A glycine at the very tip of the chain is the most distinctive residue of this site. It belongs to our target, a bacterial molybdopterin synthase sulfur carrier subunit, and the binder is a nanobody.

Target sequence: MKIKVKYFLNFKKISGHSKEELFFKNEEVNVQDVFKVLNNKYQIEYKKVVSTGIVMVNNRSINQLKKENTILKDGDELIILPMISGG

Starting nanobody: QVKLEESGGGSVQTGGSLRLTCAASGRNIIILYMGWFRQAPGKEREFVSGILWSDGRTGYADSVKGRFTISRDNAKNTVDLQMNSLKPEDTAIYYCAAIARYEDDPRGYTYMYWGQGTQVTVSS

The predicted pose of the binder on its target:
Amino acid sequence: MKIKVKYFLNFKKISGHSKEELFFKNEEVNVQDVFKVLNNKYQIEYKKVVSTGIVMVNNRSINQLKKENTILKDGDELIILPMISGG
Amino acid sequence: QVKLEESGGGSVQTGGSLRLTCAASGRNIIILYMGWFRQAPGKEREFVSGILWSDGRTGYADSVKGRFTISRDNAKNTVDLQMNSLKPEDTAIYYCAAIARYEDDPRGYTYMYWGQGTQVTVSS
Repeated sequence: MKIKVKYFLNFKKISGHSKEELFFKNEEVNVQDVFKVLNNKYQIEYKKVVSTGIVMVNNRSINQLKKENTILKDGDELIILPMISGG
Repeated sequence: QVKLEESGGGSVQTGGSLRLTCAASGRNIIILYMGWFRQAPGKEREFVSGILWSDGRTGYADSVKGRFTISRDNAKNTVDLQMNSLKPEDTAIYYCAAIARYEDDPRGYTYMYWGQGTQVTVSS
């Protein structure tokens, strides 16, 4: 399963990429599984991102889906933005 | 191509108010997010406020919370920033930003766009 990740602003600086493709062998992949990889590679933690920014799957916020438990499909795009303060 | 146009900038005294507007234009665009950033001389561009298009959730930098209000018009693809109780430290160039995709893009990629900026000056 291939998941595309798009990085903006400080996340682009942290990862060193504007976009990246992640590959998973699992039959079922959710947003949390993707963030386990992002945390391992770049120290981008799910809890911190959602408190200070936006996580989108394709054109929808994960808040309108199942948040960290949102199931992803092959070729889905996860977008990470540090645009909204949690405070 | 997506274009962002800011308006409403200017000069005011401490305690004054300004309202910024940003309009996004382009054929077959789907807006995901719009927001405001600012850059003071010698500083990095910083987040001010943003609004998510899907559910209207808003966010604010701590330095402006309670003083600034962001709102949107989905039909016009515009976002407004009402800035009240302005302080000299709010002096900056204010940039509109948008995250959007083209409805007909075969790859479905999203892109970030920036406006050219509008100057806000708050005098003592």

All structures and binding effects here are computed rather than measured. Numbering is sequential along each chain, with no antibody scheme. Each mutant is built on, and compared with, the best design so far: the incumbent.

## Mutant 1

In CDR2, we change serine 54 to leucine. The serine hydrogen-bonds to the target's Gln64. Swap in leucine and the predicted binding weakens, so the incumbent stays. No reliable pose emerges, plausibly because leucine adds bulk and cannot replace that bond.

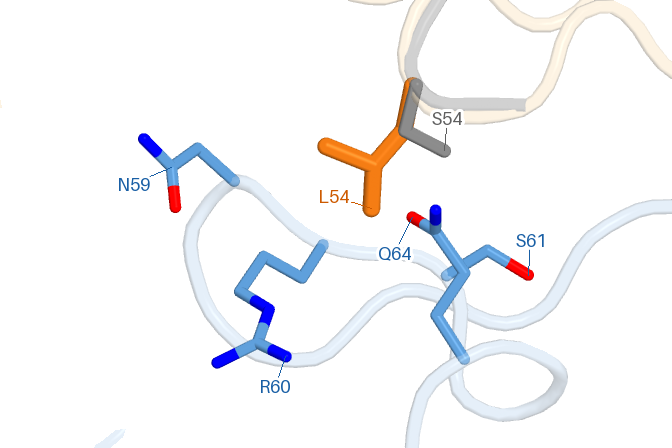
Serine 54 to leucine, overlaid on the earlier pose near Arg60 and Gln64, with the old side chain gray, the new one orange and target residues blue. Here and below, any dashes link polar atoms that lie close in one sampled model; only those that persist from model to model count as bonds in the text.

## Mutant 2

CDR3 takes two mutations, arginine 107 to leucine and threonine 110 to serine. The arginine bonds through its backbone to the target's Lys4 but lies near the like-charged Lys19. The threonine makes a backbone bond to target Lys6 and rests on Ile79.

This pair is predicted to bind better and becomes the incumbent. Both backbone bonds survive, Ser110 adds hydrogen bonds to target Glu77, and the binder's Gly108 and Tyr109 gain contacts with Lys4 and Lys6, respectively. Reduced repulsion and new bonds may both help, but we cannot divide the credit.

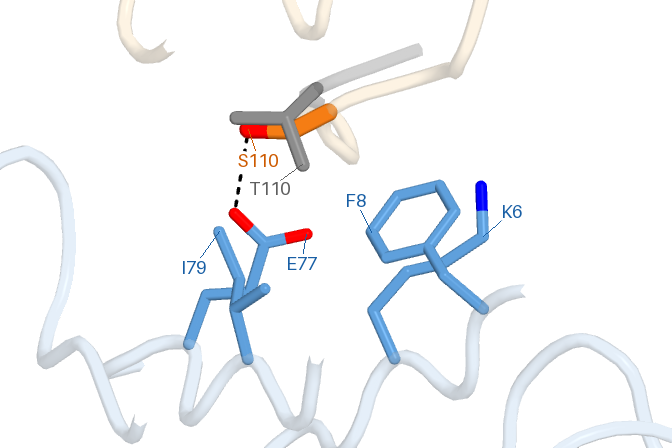
Threonine 110 to serine, with target Lys6, Phe8, Glu77 and Ile79.

## Mutant 3

In CDR2, we change aspartate 55 to serine. The aspartate lies against target Gln64. The mutation is expected to leave this binder far less able to bind, and is dropped. There is no dependable pose, and that modest contact hardly explains the loss.

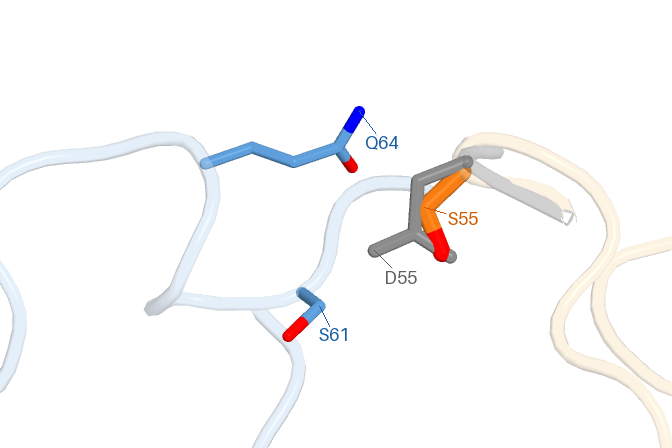
Aspartate 55 to serine, overlaid on the earlier pose beside target Ser61 and Gln64.

## Mutant 4

We pair glycine 50 to tyrosine with leucine 52 to valine, both in CDR2. The glycine grazes target Ile84, while the leucine nestles against Ile54, Met56 and Ile84. Swap in both and modelled binding falls steeply, so neither stays. With no convincing pose, we can only suspect crowding by tyrosine, shorter reach by valine, or both.

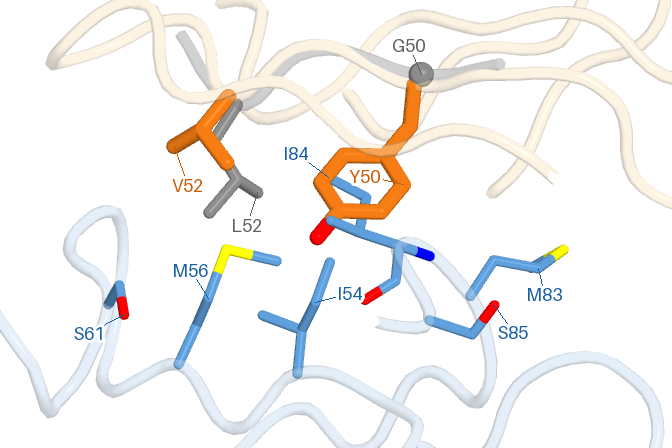
Glycine 50 to tyrosine and leucine 52 to valine, overlaid on the earlier pose near target Ile54, Met56 and Ile84.

## Mutant 5

In CDR3, we change tyrosine 109 to arginine. The ring lies against the target's Lys4, Lys6 and Lys19. Here the prediction is weaker binding, and tyrosine stays. The pose is uncertain, but a positive charge among lysines is probably unwelcome.

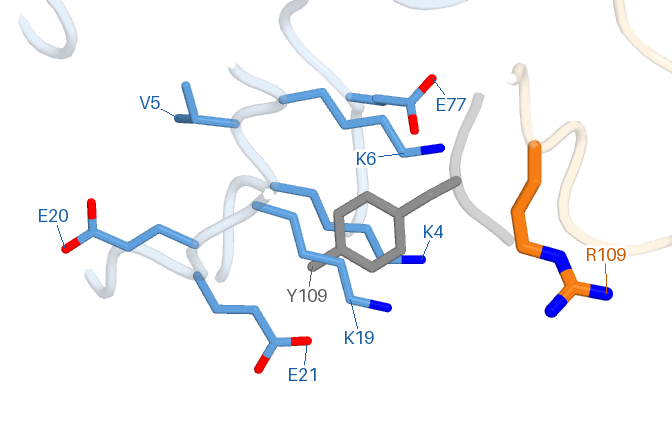
Tyrosine 109 to arginine, with target Lys4, Lys6 and Lys19.

## Mutant 6

Also in CDR3, we change arginine 101 to phenylalanine. The arginine forms a salt bridge with target Glu77, touches Asn58 and hydrogen-bonds to its backbone. This mutant is expected to be less able to bind, and is set aside. No clear pose is found, perhaps because the ring offers neither charge nor hydrogen bonds.

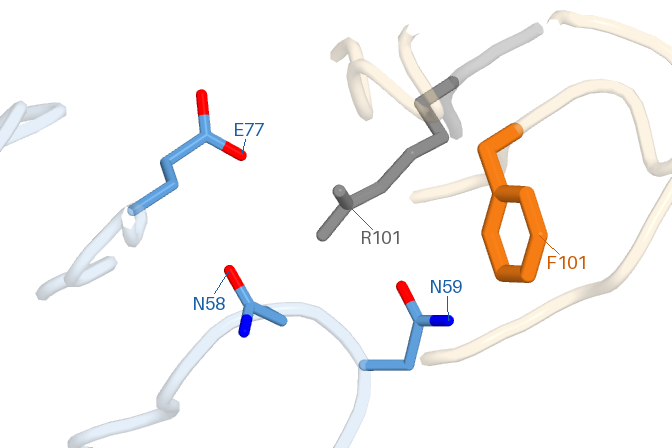
Arginine 101 to phenylalanine, with target Asn58, Asn59 and Glu77.

## Mutant 7

We change CDR3's tyrosine 111 to glutamate. The tyrosine only brushes target Lys6, Phe8 and Lys19. Swap in glutamate and we have a stronger predicted binder, the new incumbent. Glu111 forms a salt bridge with Lys6, and the binder's Pro106 gains a backbone bond to target Lys4. An acid seems to serve this positive patch better than a loosely placed ring.

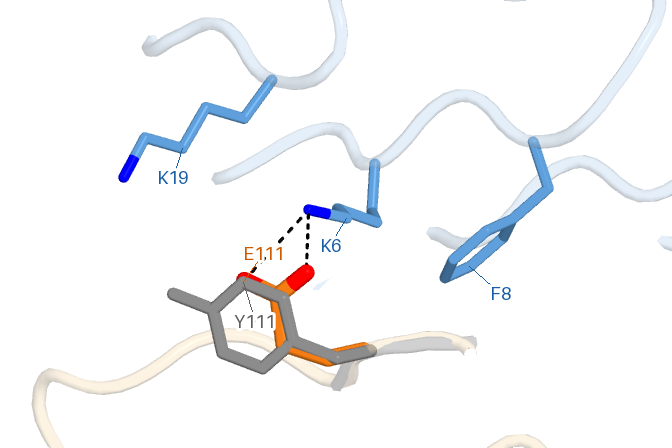
Tyrosine 111 to glutamate, with target Lys6, Phe8 and Lys19.

## Mutant 8

In CDR2, we change serine 54 to aspartate. The serine now bonds to target Gln64 through both backbone and side chain. The computed binding is about the same, so serine stays. Aspartate instead leans on target Arg60 and bonds to the backbone of Ser61. Unlike leucine, it can apparently trade one polar contact for another.

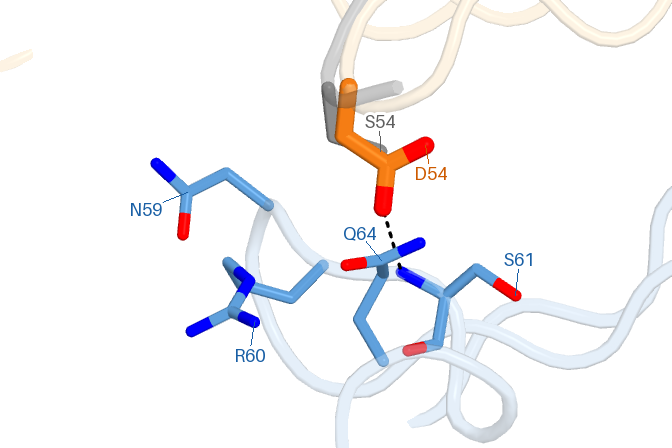
Serine 54 to aspartate, with target Arg60, Ser61 and Gln64.

## Mutant 9

With Glu111 in place, we revisit tyrosine 109 to arginine. The ring still rests on target Lys4, Lys6 and Lys19. The mutant is expected to be much less able to bind, and is discarded.

Arg109 leaves the lysines and merely skims target Glu77, while the binder's Pro106 and Gly108 lose their backbone bonds to Lys4. Gains elsewhere, including a salt bridge from binder Glu44 to target Lys13, do not compensate. Repulsion may be displacing the loop.

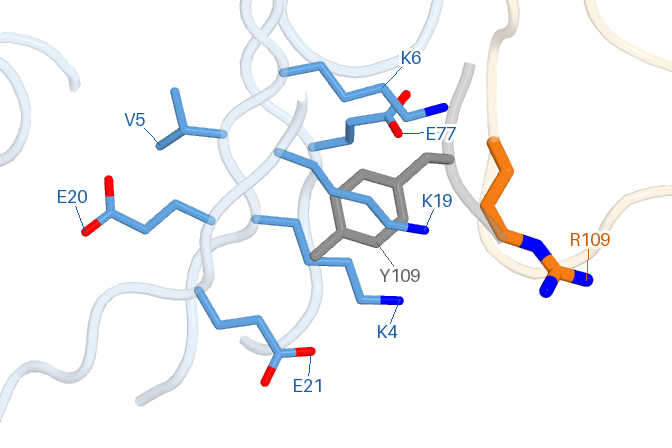
Tyrosine 109 to arginine, with target Lys4, Lys6, Lys19 and Glu77.

## Mutant 10

We change CDR3's isoleucine 99 to methionine. The isoleucine sits against target Phe8 and Leu81. Swap in methionine and predicted binding drops sharply, so isoleucine stays.

Met99 keeps Leu81 but exchanges Phe8 for Ile79. The binder's Tyr109 gains a bond to target Glu21, but its Pro106 loses the bond to Lys4 and its Met112 leaves Leu9. Both side chains are hydrophobic, so isoleucine's branched shape probably matters.

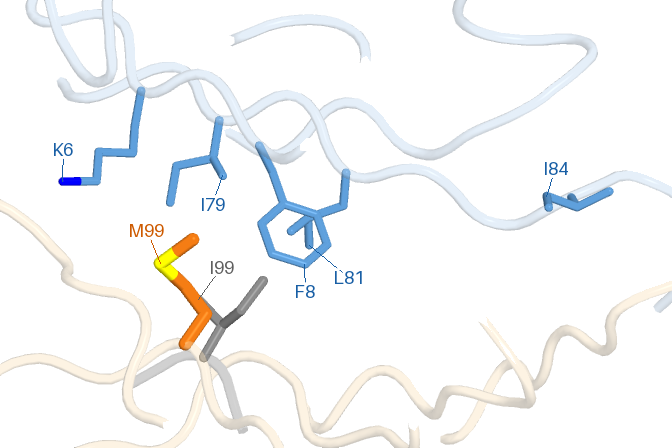
Isoleucine 99 to methionine, with target Phe8, Ile79 and Leu81.

## Mutant 11

In CDR1, we change tyrosine 33 to phenylalanine. The tyrosine began against target Leu81, Met83 and Ile84, but has no consistent contact in the incumbent. The prediction here is better binding, and the mutation is kept. Phe33 settles on Leu81, and the binder's Ser54 gains a bond to the backbone of target Ser61. Shedding the hydroxyl likely suits this nonpolar surface.

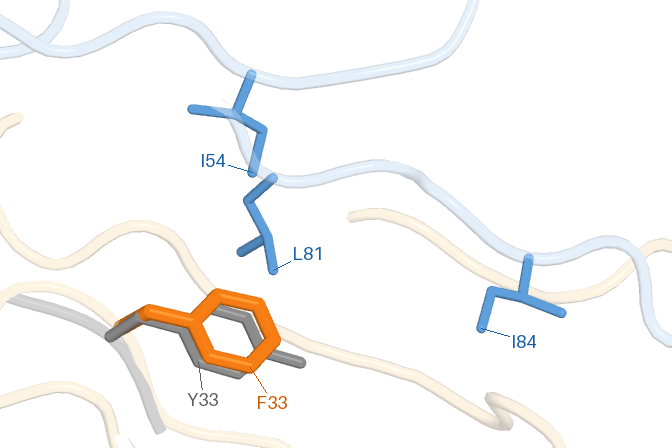
Tyrosine 33 to phenylalanine, with target Ile54, Leu81 and Ile84.

## Mutant 12

In CDR3, we change serine 110 to aspartate. The serine's backbone and hydroxyl both bond to target Glu77. This is expected to leave the binder far less able to bind, so serine stays. No trustworthy pose results, and the likely cause is one acid facing another.

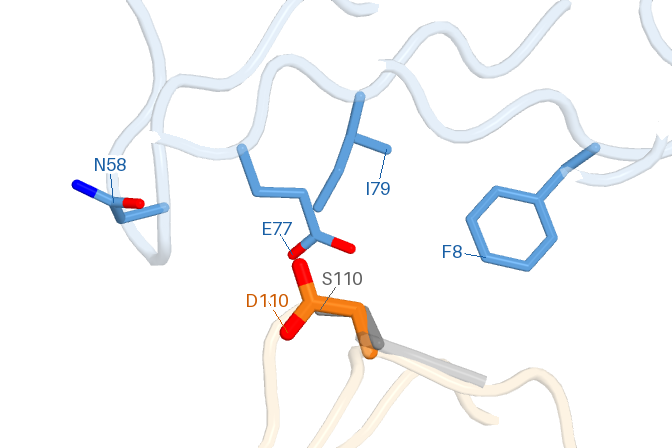
Serine 110 to aspartate, overlaid on the earlier pose near target Glu77 and Ile79.

## Mutant 13

We revisit aspartate 55 to serine, now alongside Glu111 and Phe33. The aspartate still touches target Gln64. Swap in serine and the modelled binding strengthens, giving a new incumbent.

Ser55 keeps that contact, and the binder's Leu52 and Arg57 reach the target's terminal Gly87. Binder Ser54 trades its bond to Ser61 and its backbone bond to Gln64 for one to the backbone of target Asn59. The contacts do not fully explain the reversal from mutant 3, but it shows that a mutation's predicted effect can depend on its background.

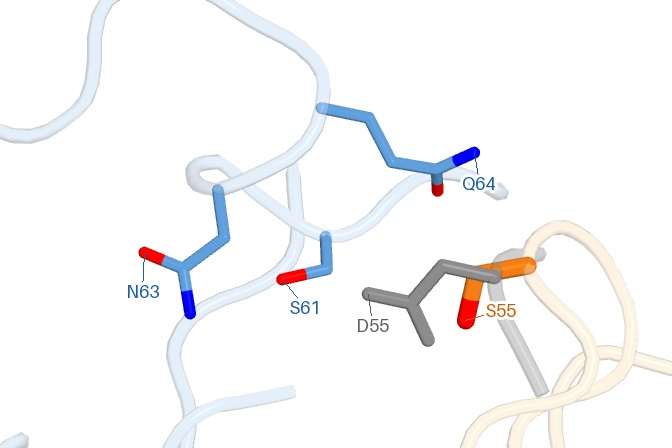
Aspartate 55 to serine, with target Ser61, Asn63 and Gln64.

## Mutant 14

We change CDR3's leucine 107 to serine. The leucine now makes only glancing contact with target Lys4. Predicted binding is essentially unchanged, and leucine stays. Serine's contact is just as light, suggesting that this side chain contributes little.

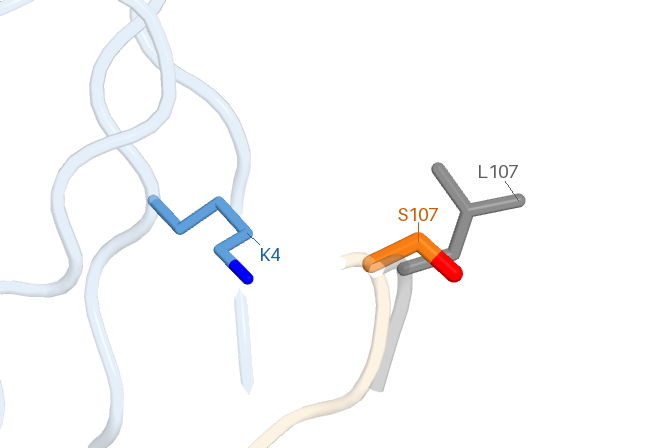
Leucine 107 to serine, beside target Lys4.

## Mutant 15

In CDR1, we change isoleucine 30 to threonine. The isoleucine just grazes target Asn59. The mutant is expected to be about as able to bind, so the incumbent stands. Threonine grazes Asn59 too, and binder Leu52 slips off target Gly87 at no evident cost. Position 30 looks peripheral.

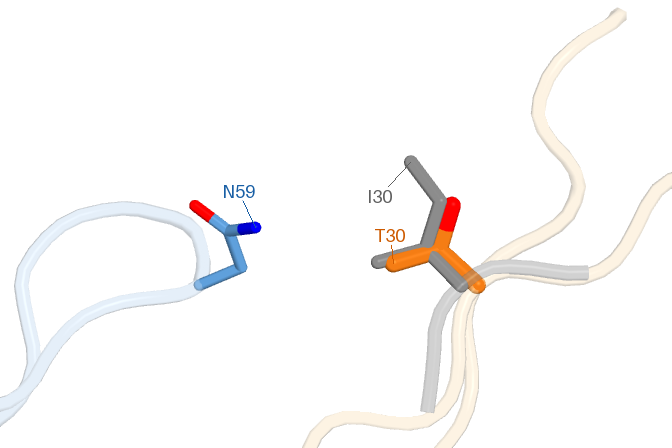
Isoleucine 30 to threonine, beside target Asn59.

## Mutant 16

In CDR2, we change leucine 52 to serine. The leucine fits against target Ile54, Ile84 and Gly87. Swap in serine and predicted binding is far weaker, so leucine stays. No credible pose remains, probably because a small polar group leaves this hydrophobic patch unfilled.

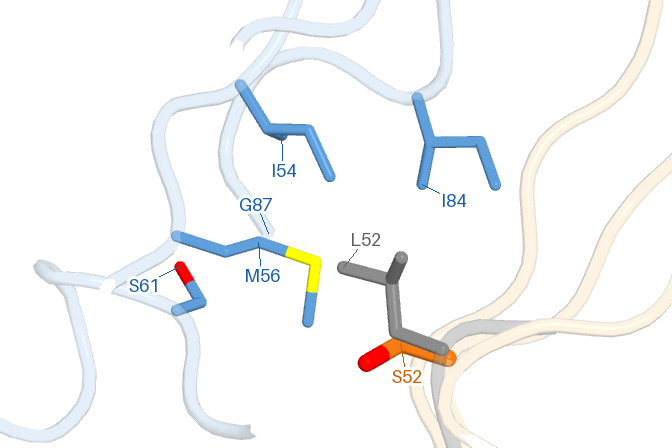
Leucine 52 to serine, overlaid on the earlier pose near target Ile54, Ile84 and Gly87.

## What the target wants

The best design is mutant 13, which carries Phe33, Ser55, Leu107, Ser110 and Glu111. It is predicted to bind far better than the starting nanobody, with a confidently modelled interface.

Final sequence: QVKLEESGGGSVQTGGSLRLTCAASGRNIIILFMGWFRQAPGKEREFVSGILWSSGRTGYADSVKGRFTISRDNAKNTVDLQMNSLKPEDTAIYYCAAIARYEDDPLGYSEMYWGQGTQVTVSS

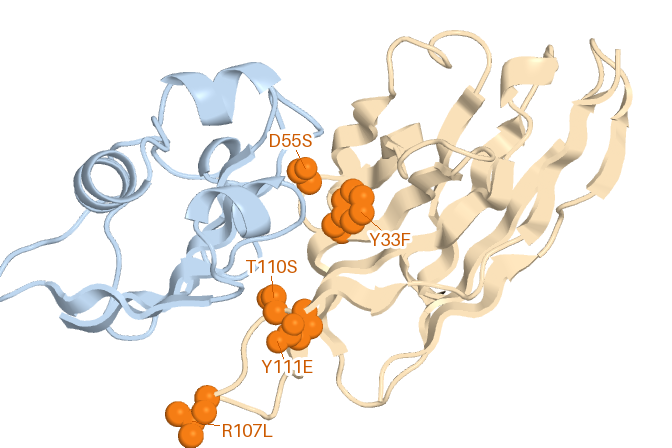
The final complex, with the target pale blue, the binder pale orange and side chains that differ from the start as orange spheres.

The predictions favor well-fitted hydrophobic side chains at the center: binder Phe33 on target Met83 and Ile84, Leu52 on Ile54 and Ile84, and Ile99 on Phe8 and Leu81. The binder's Leu32, Phe37, Phe47, Met112 and Trp114 extend this surface, though none is varied here.

Along the target's charged strands, they favor binder Tyr109 against the lysines, an acid at 111 for Lys6 and a neutral hydroxyl at 110 for Glu77. Arginine is preferred to phenylalanine at 101, although its salt bridge is absent from the final model. Near target Gln64, binder position 54 suits a small polar residue, while serine at 55 helps only in the later background. Positions 30 and 107 appear tolerant.

The predictions argue against arginine at binder position 109, aspartate at 110, leucine at 54, methionine at 99, and serine at 52 or valine there paired with tyrosine at 50.